# Changing a nanobody against an anti-sigma-factor antagonist

The target was an anti-sigma-factor antagonist from Magnetococcales.

Target sequence: MIDFSVNDSGDTGTLVLSGGVTIQHAVQLKETLLEGISVAKRLVVNLSDLEKADLTAVQLLCAAHRSLNDKGKSLDIEGNIADAWHSAVKDSGYTGCINTNDRSGLWTGEGN

Starting nanobody, numbered sequentially along its chain: QVKLEESGGGLVQAGGSLRLSCAASERSSSFLRMAWFRQAPGAEREFVAVIQWVLGKPYYADSVKGRFTISRDNAKVTVYLQMNNLKREDTAVYFCAVNRRISDLSYEGPIYYWGQGTQVTVSS

Co-folded model of the target and the binder:
Amino acid sequence: MIDFSVNDSGDTGTLVLSGGVTIQHAVQLKETLLEGISVAKRLVVNLSDLEKADLTAVQLLCAAHRSLNDKGKSLDIEGNIADAWHSAVKDSGYTGCINTNDRSGLWTGEGN
Amino acid sequence: QVKLEESGGGLVQAGGSLRLSCAASERSSSFLRMAWFRQAPGAEREFVAVIQWVLGKPYYADSVKGRFTISRDNAKVTVYLQMNNLKREDTAVYFCAVNRRISDLSYEGPIYYWGQGTQVTVSS
């Protein structure tokens, strides 16, 4: 499930990824991220209820993270990062975001 | 607080055209969907059209496909509804609406803020 909302001031968008977020959700996730990057100055991501993810989710979120940083905007994590996310990063071997500013271990595949 | 101002309603003969406008008074970049709904006397409010604000992708109710066109002007924070080949059943109060939330795939998502409405009357 992909849920996105913008607060009343319009500067913070909250993205909640829950259940399965995989290649089957690629178009929805991509369009949602494009809208979020365009409207918000800060993107807050919640992965605590994520049950399944794959390389698609990792790549799209990484692209969003890089795009926000290039615009002087931020991506932050709210709550715990589900094991499903760490497994997706690790199982895919994805390294595209390792050298980005990572305050939570989001891009290394290591749990905290 | 969002304020929506609809305009462009009026009386028109069947087969005619009208263009509705809805201007938002708040930051347009915080909206994700802008839509038109309508309500005929004694009926429930019904969906007409919606546009994804950022991506510009429109979606229409079956009853208006091919006759109505939704569009937007980001700079003016305004959404439009071009209504062609109007029919008597199109007579209603037309409401502009906006929201700031997407859940799953939804062209009609939850609507947070409503305009006051503008009357469209189609005469024979």
């Amino acid at each position: 499930m992909i849920d996105f909302s913008v607060n009343d001031s319009g500067d913070t968008g909250t993205l909640v990824l829950s259940g399965g977020v995989t290649i089957q959700h690629a178009v929805q996730l991509k369009e949602t991220l494009l809208e979020g990057i365009s409207v918000a100055k800060r993107l807050v991501v919640n992965l605590s209820d994520l049950e399944k993810a794959d390389l698609t989710a990792v790549q799209l979120l990484c692209a969003a993270h890089r795009s926000l940083n290039d615009k002087g905007k931020s991506l932050d994590i709210e709550g715990n990062i589900a094991d499903a996310w760490h497994s997706a990063v690790k199982d895919s071997g994805y390294t595209g975001c390792i050298n980005t500013n990572d305050r939570s271990g989001l891009w290394t595949g290591e749990g905290n | 607080q969002v304020k929506l101002e609809e305009s462009g309603g009026g009386l028109v003969q069947a087969g005619g055209s009208l263009r509705l406008s809805c201007a938002a008074s708040e930051r347009s970049s915080s909206f994700l969907r802008m839509a038109w709904f309508r309500q005929a006397p004694g009926a429930e409010r019904e969906f007409v059209a919606v546009i994804q604000w950022v991506l510009g992708k429109p979606y229409y109710a079956d009853s208006v496909k091919g006759r109505f066109t939704i569009s937007r002007d980001n700079a003016k924070v305004t959404v439009y509804l071009q209504m062609n080949n109007l029919k008597r059943e199109d007579t209603a109060v037309y409401f502009c609406a906006v929201n700031r939330r997407i859940s799953d795939l939804s062209y009609e998502g939850p609507i947070y803020y409503w305009g006051q409405g503008t009357q469209v009357t189609v005469s024979s």

Every structure and outcome here came from a computed picture of the interface, and none from an experiment.

## Step 1: Q52->Y

Changing Q52->Y in the binder's CDR2 loop was predicted to impair binding. The glutamine had only grazed E31 and E35 on a target helix, and with tyrosine the nanobody could not be placed reliably. A rigid aromatic ring may have fitted poorly beside these acidic residues.

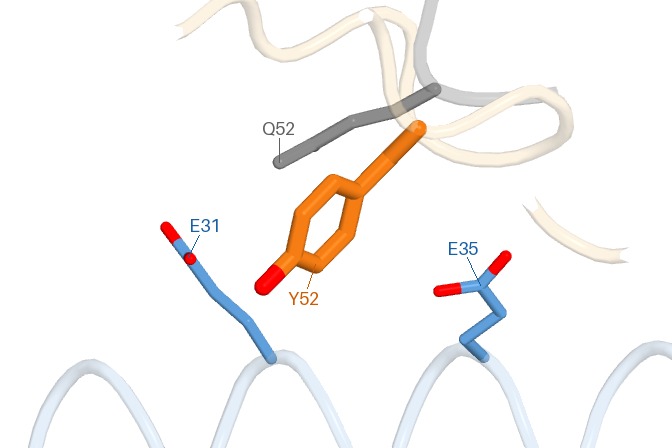
Q52->Y is shown with the old side chain in gray, the new one in orange, and target E31 and E35 in blue. Dashes in these pictures mark polar contacts in a single prediction; a bond that most other predictions lack is treated as absent in the text.

## Step 2: I102->L

The calculation disfavored I102->L in CDR3. The backbone of I102 had hydrogen-bonded to that of F4 in a target strand, whereas the variant had no dependable placement. Leucine offers the same backbone groups, so shape may have mattered: isoleucine branches at its beta carbon, which favors an extended chain suited to strand pairing.

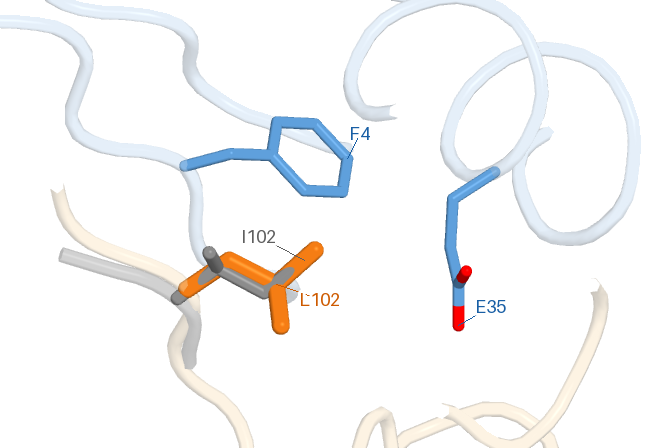
I102->L is shown with target F4 and E35.

## Step 3: F31->I, Q52->H, R100->Q, I102->H

A variant combining F31->I in CDR1, Q52->H in CDR2, and R100->Q and I102->H in CDR3 was predicted to bind worse. Binder F31 had made no lasting contact, but R100 had paired with the backbone of target V6 and formed a salt bridge with D8. Glutamine lacks the charge for that bridge, and histidine at 102 lacks beta branching. The new arrangement was uncertain, and no change could be blamed individually.

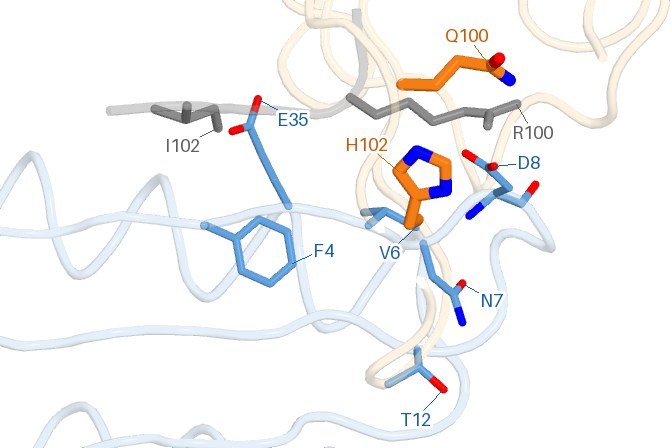
I102->H and R100->Q are overlaid on the earlier pose near target F4, V6 and D8.

## Step 4: L32->I, R100->Y, I102->L, D104->L

Together, L32->I, R100->Y, I102->L and D104->L were predicted to diminish binding. In CDR1, L32 had rested against hydrophobic target residues F4 and V6. In CDR3, D104 had touched target M1 and used its backbone to hydrogen-bond with I2 and Q28. No clear complex emerged, perhaps because the set removed the charge of R100 and repeated the already disfavored I102->L.

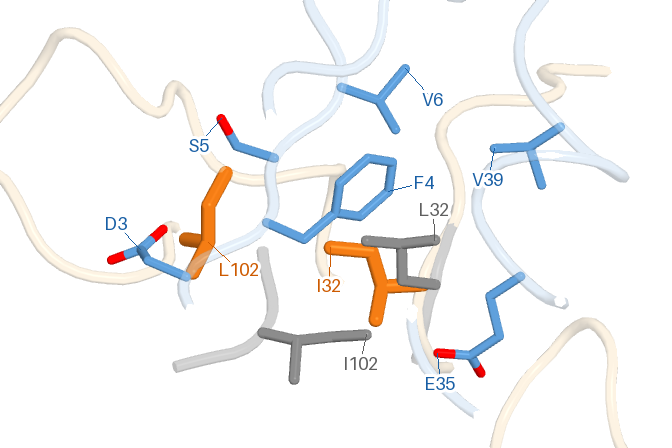
L32->I and I102->L are superimposed on the earlier pose with target F4, V6 and E35.

## Step 5: S30->I, L32->I, V54->I, I102->L

The set S30->I, L32->I, V54->I and I102->L was disfavored by the calculation. S30 in CDR1 had brushed target V6 and G10, while V54 in CDR2 had lain against E35 and S38 on the target helix. The new contacts could not be established. Since I102->L had been disfavored alone, this result said little about its companions.

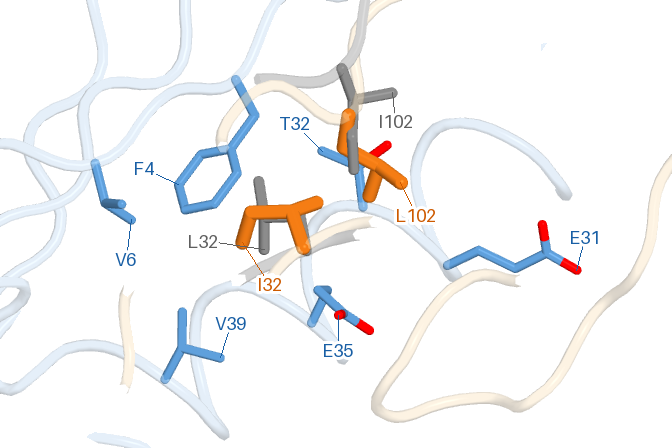
I102->L and L32->I appear with target F4, V6, E35 and V39.

## Step 6: S30->G, R33->N, L55->Y, Y113->L

With S30->G, R33->N, L55->Y and Y113->L, the nanobody was predicted to bind worse. R33 in CDR1 had formed a salt bridge with target E35, L55 in CDR2 had leaned on target E31 and E35, and Y113 in CDR3 had had no consistent partner. The variant's position was unresolved. Short, neutral asparagine cannot replace an arginine salt bridge, which was one plausible cost.

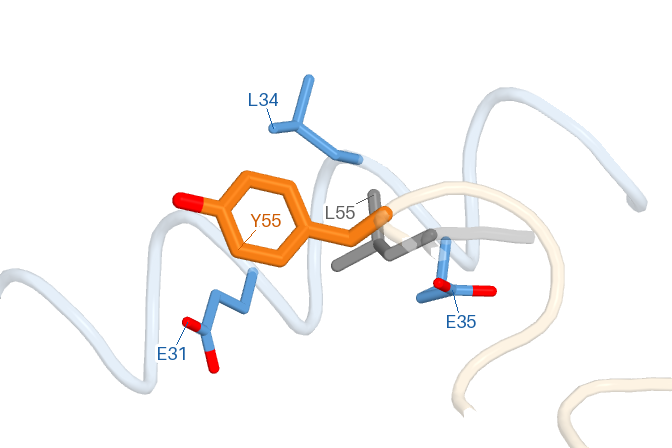
L55->Y is drawn beside target E31, L34 and E35.

## Step 7: L55->I

On its own, L55->I was predicted to impair binding. Leucine's packing against target E31 and E35 gave way to an uncertain placement. Because the two side chains match in size and differ in branching, the fit against this helix probably depended on shape as well as hydrophobicity.

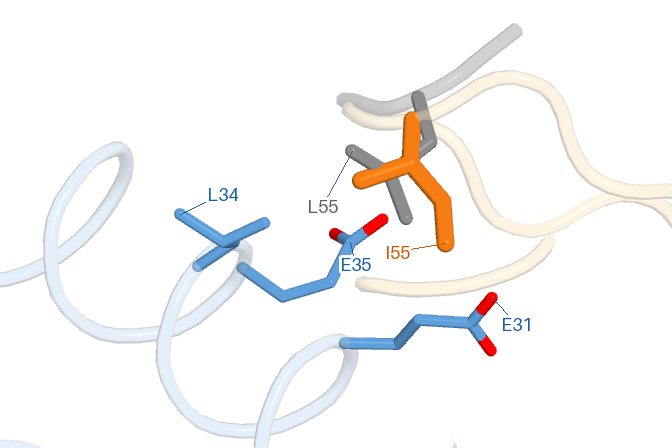
L55->I is shown with target E31, L34 and E35.

## Step 8: S29->D, V54->F, L55->Y, L105->F

The calculation disfavored the combination of S29->D, V54->F, L55->Y and L105->F, leaving the starting sequence as the working design. S29 in CDR1 had just reached target V39, as had L105 in CDR3 with target Q28. Neighboring rings at binder positions 54 and 55 may have crowded the helix, though there was no trustworthy structure to confirm this.

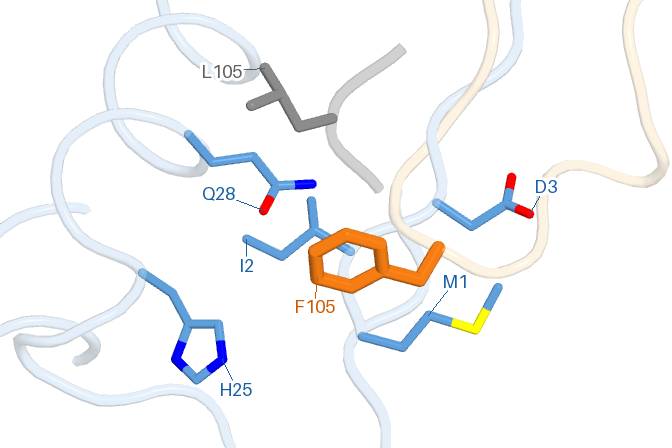
L105->F is overlaid on the earlier pose near target M1, I2, H25 and Q28.

## Step 9: S30->G

Made alone, S30->G was predicted to improve binding, and it entered the working design. Glycine kept serine's light contact with target V6 and G10 and also brushed V39. Elsewhere, binder R100 gained packing against target V6. Removing the side chain may have let the loops settle more closely. In step 6, the accompanying changes had apparently masked this benefit.

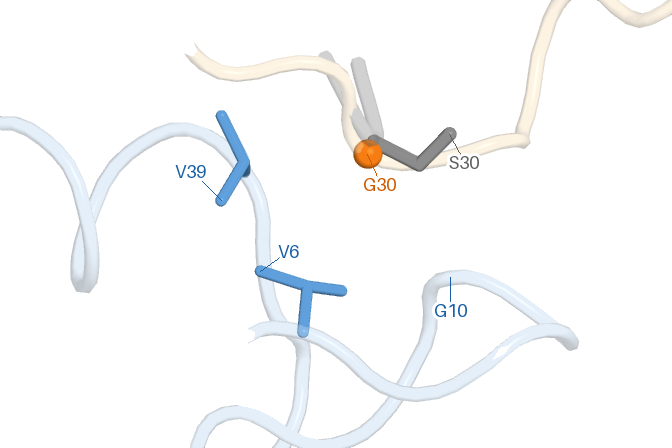
S30->G appears with target V6, G10 and V39.

## Step 10: S28->T, S29->T, R100->F, L105->R

Adding S28->T, S29->T, R100->F and L105->R was predicted to diminish binding sharply. The two CDR1 serines and L105 had made little or no contact, whereas R100 had engaged target V6 and D8 closely. The variant could not be positioned with confidence. Losing the salt bridge to D8 was a possible cause, but so was introducing a charge at binder position 105.

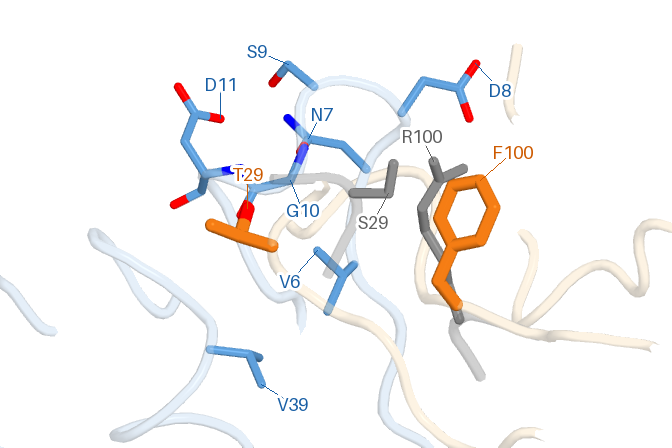
R100->F and S29->T are superimposed on the earlier pose with target V6, D8, G10 and V39.

## Step 11: M34->A, I102->V, S103->T, D104->S

The calculation favored M34->A, I102->V, S103->T and D104->S, and all four were carried forward. Binder position 34 had no stable target contact before or after. V102 preserved the backbone bond to target F4, consistent with a preference for beta branching. Where S103 had only skimmed target I2 and D3, T103 packed against D3 and made a backbone hydrogen bond to Q28.

Binder S104 merely grazed target Q28, giving up the aspartate's packing and hydrogen bonds. The loop's hold thus seemed to shift from 104 to 103, although the gain could be credited only to the whole set.

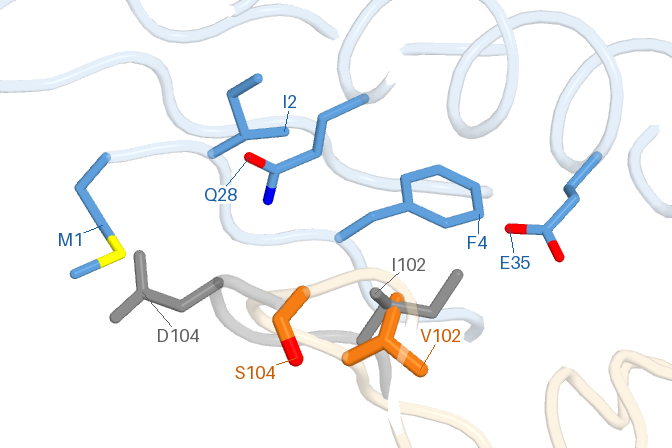
D104->S and I102->V are drawn with target M1, I2, F4 and Q28.

## Step 12: S29->A, L32->F, R33->Y, R101->M

The variant carrying S29->A, L32->F, R33->Y and R101->M was predicted to bind far worse. Binder R33 had bridged to target E35, while R101 in CDR3 had bridged to target D3 and rested on S5. Neither replacement carries a positive charge, and no reliable complex was found. The lost salt bridges may have contributed, as may the bulkier side chain at 32.

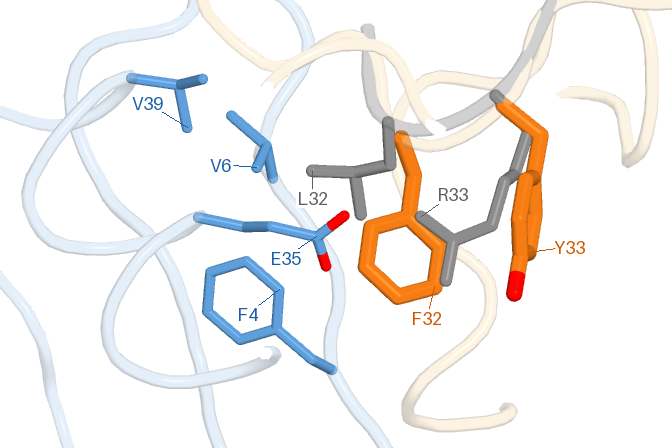
R33->Y and L32->F are overlaid on the earlier pose beside target F4, V6, E35 and V39.

## Step 13: Q52->R

The single change Q52->R was predicted to boost binding and joined the working design. Glutamine had scarcely reached target E31 and E35, but arginine packed against E31 and formed salt bridges with both. A long, flexible, positive side chain likely suited this acidic patch in a way that tyrosine in step 1 had not.

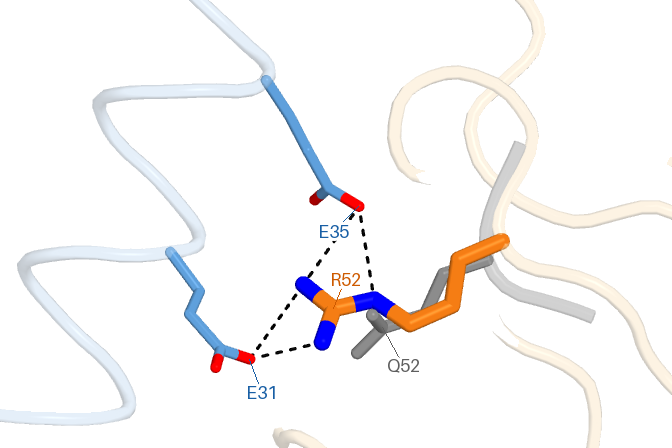
Q52->R is shown with target E31 and E35.

## Step 14: L32->P

The calculation strongly disfavored L32->P. Leucine had covered target F4 and V6, and with proline the nanobody's placement became doubtful. Proline has less reach and restricts the backbone, so it may have both reduced hydrophobic packing and distorted CDR1.

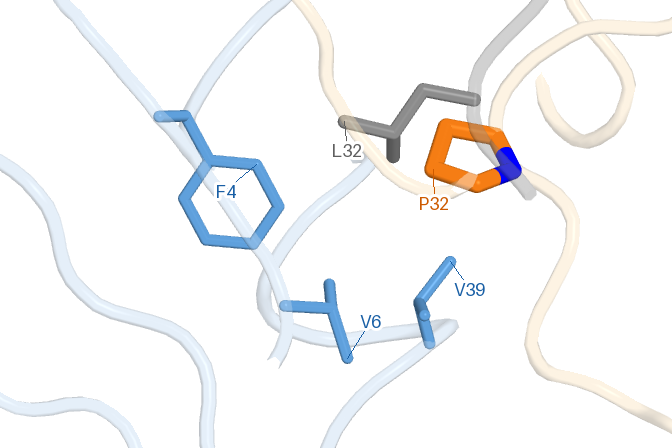
L32->P appears with target F4, V6 and V39.

## Step 15: L32->F, R52->Y, K57->F, R101->K

Combining L32->F, R52->Y, K57->F and R101->K was predicted to impair binding severely. Tyrosine could not sustain R52's salt bridges, and replacing K57, which had lightly touched target E31, took more positive charge from CDR2. Lysine at 101 retained a charge that might pair with target D3, but the modelled complex was too uncertain to tell. The individual costs could not be separated.

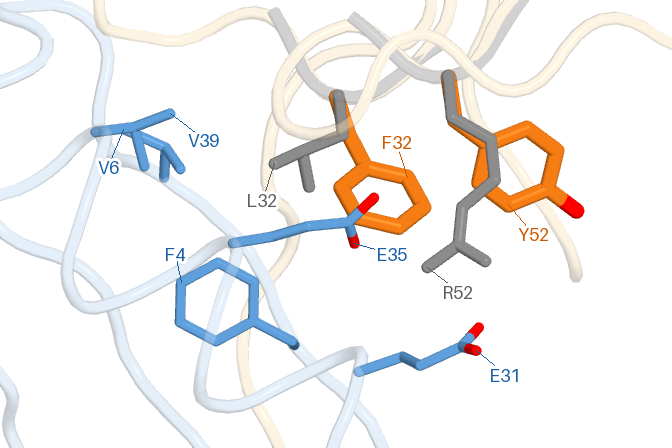
L32->F and R52->Y are superimposed on the earlier pose with target F4, V6, E31 and E35.

## Step 16: L105->R

With L105->R alone, the nanobody was predicted to bind much worse. By this stage L105 packed against V27 and Q28 on the target helix, while the arginine variant had no convincing placement. A long, charged side chain probably suited the nonpolar V27 poorly, and it may also have contributed to the result of step 10.

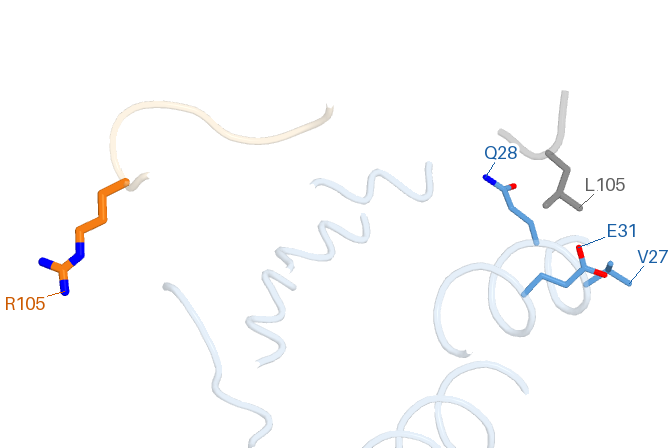
L105->R is overlaid on the earlier pose near target V27, Q28 and E31.

## The final design and what the target wanted

The best design overall came from step 13 and carried S30->G, M34->A, Q52->R, I102->V, S103->T and D104->S. It was predicted to bind far better than the start, with moderate confidence in its modelled interface.

Final sequence: QVKLEESGGGLVQAGGSLRLSCAASERSSGFLRAAWFRQAPGAEREFVAVIRWVLGKPYYADSVKGRFTISRDNAKVTVYLQMNNLKREDTAVYFCAVNRRVTSLSYEGPIYYWGQGTQVTVSS

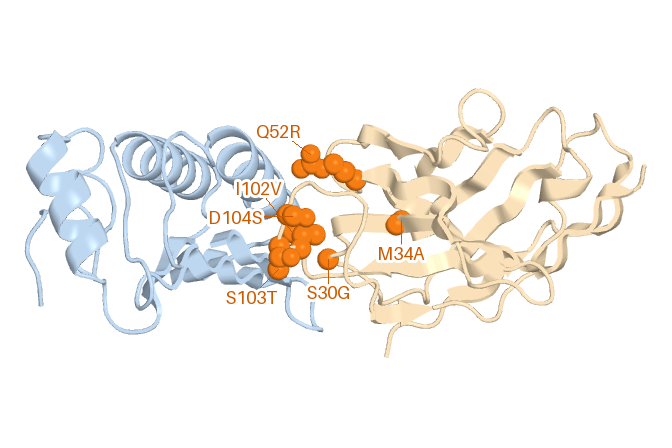
The whole final complex shows the target in pale blue, the binder in pale orange, and side chains differing from the start as orange spheres.

The predictions favored arginines facing the target's acidic residues: binder R33 at E35, R52 at E31 and E35, R100 at D8, and R101 at D3. Only R52 was tested in isolation. They also favored a CDR3 whose backbone paired with target V6 and F4 through positions 100 and 102, with beta-branched valine or isoleucine at 102 and, as part of a set, threonine at 103.

Around these contacts, the favored binder had glycine at 30 and modest aliphatic side chains for packing: L32 against target F4 and V6, and V54, L55 and L105 along the helix. The calculations argued against proline at 32, tyrosine at 52, arginine at 105, and even the seemingly mild isoleucine at 55 or leucine at 102. Sets that replaced interface arginines or added aromatic rings were also consistently disfavored.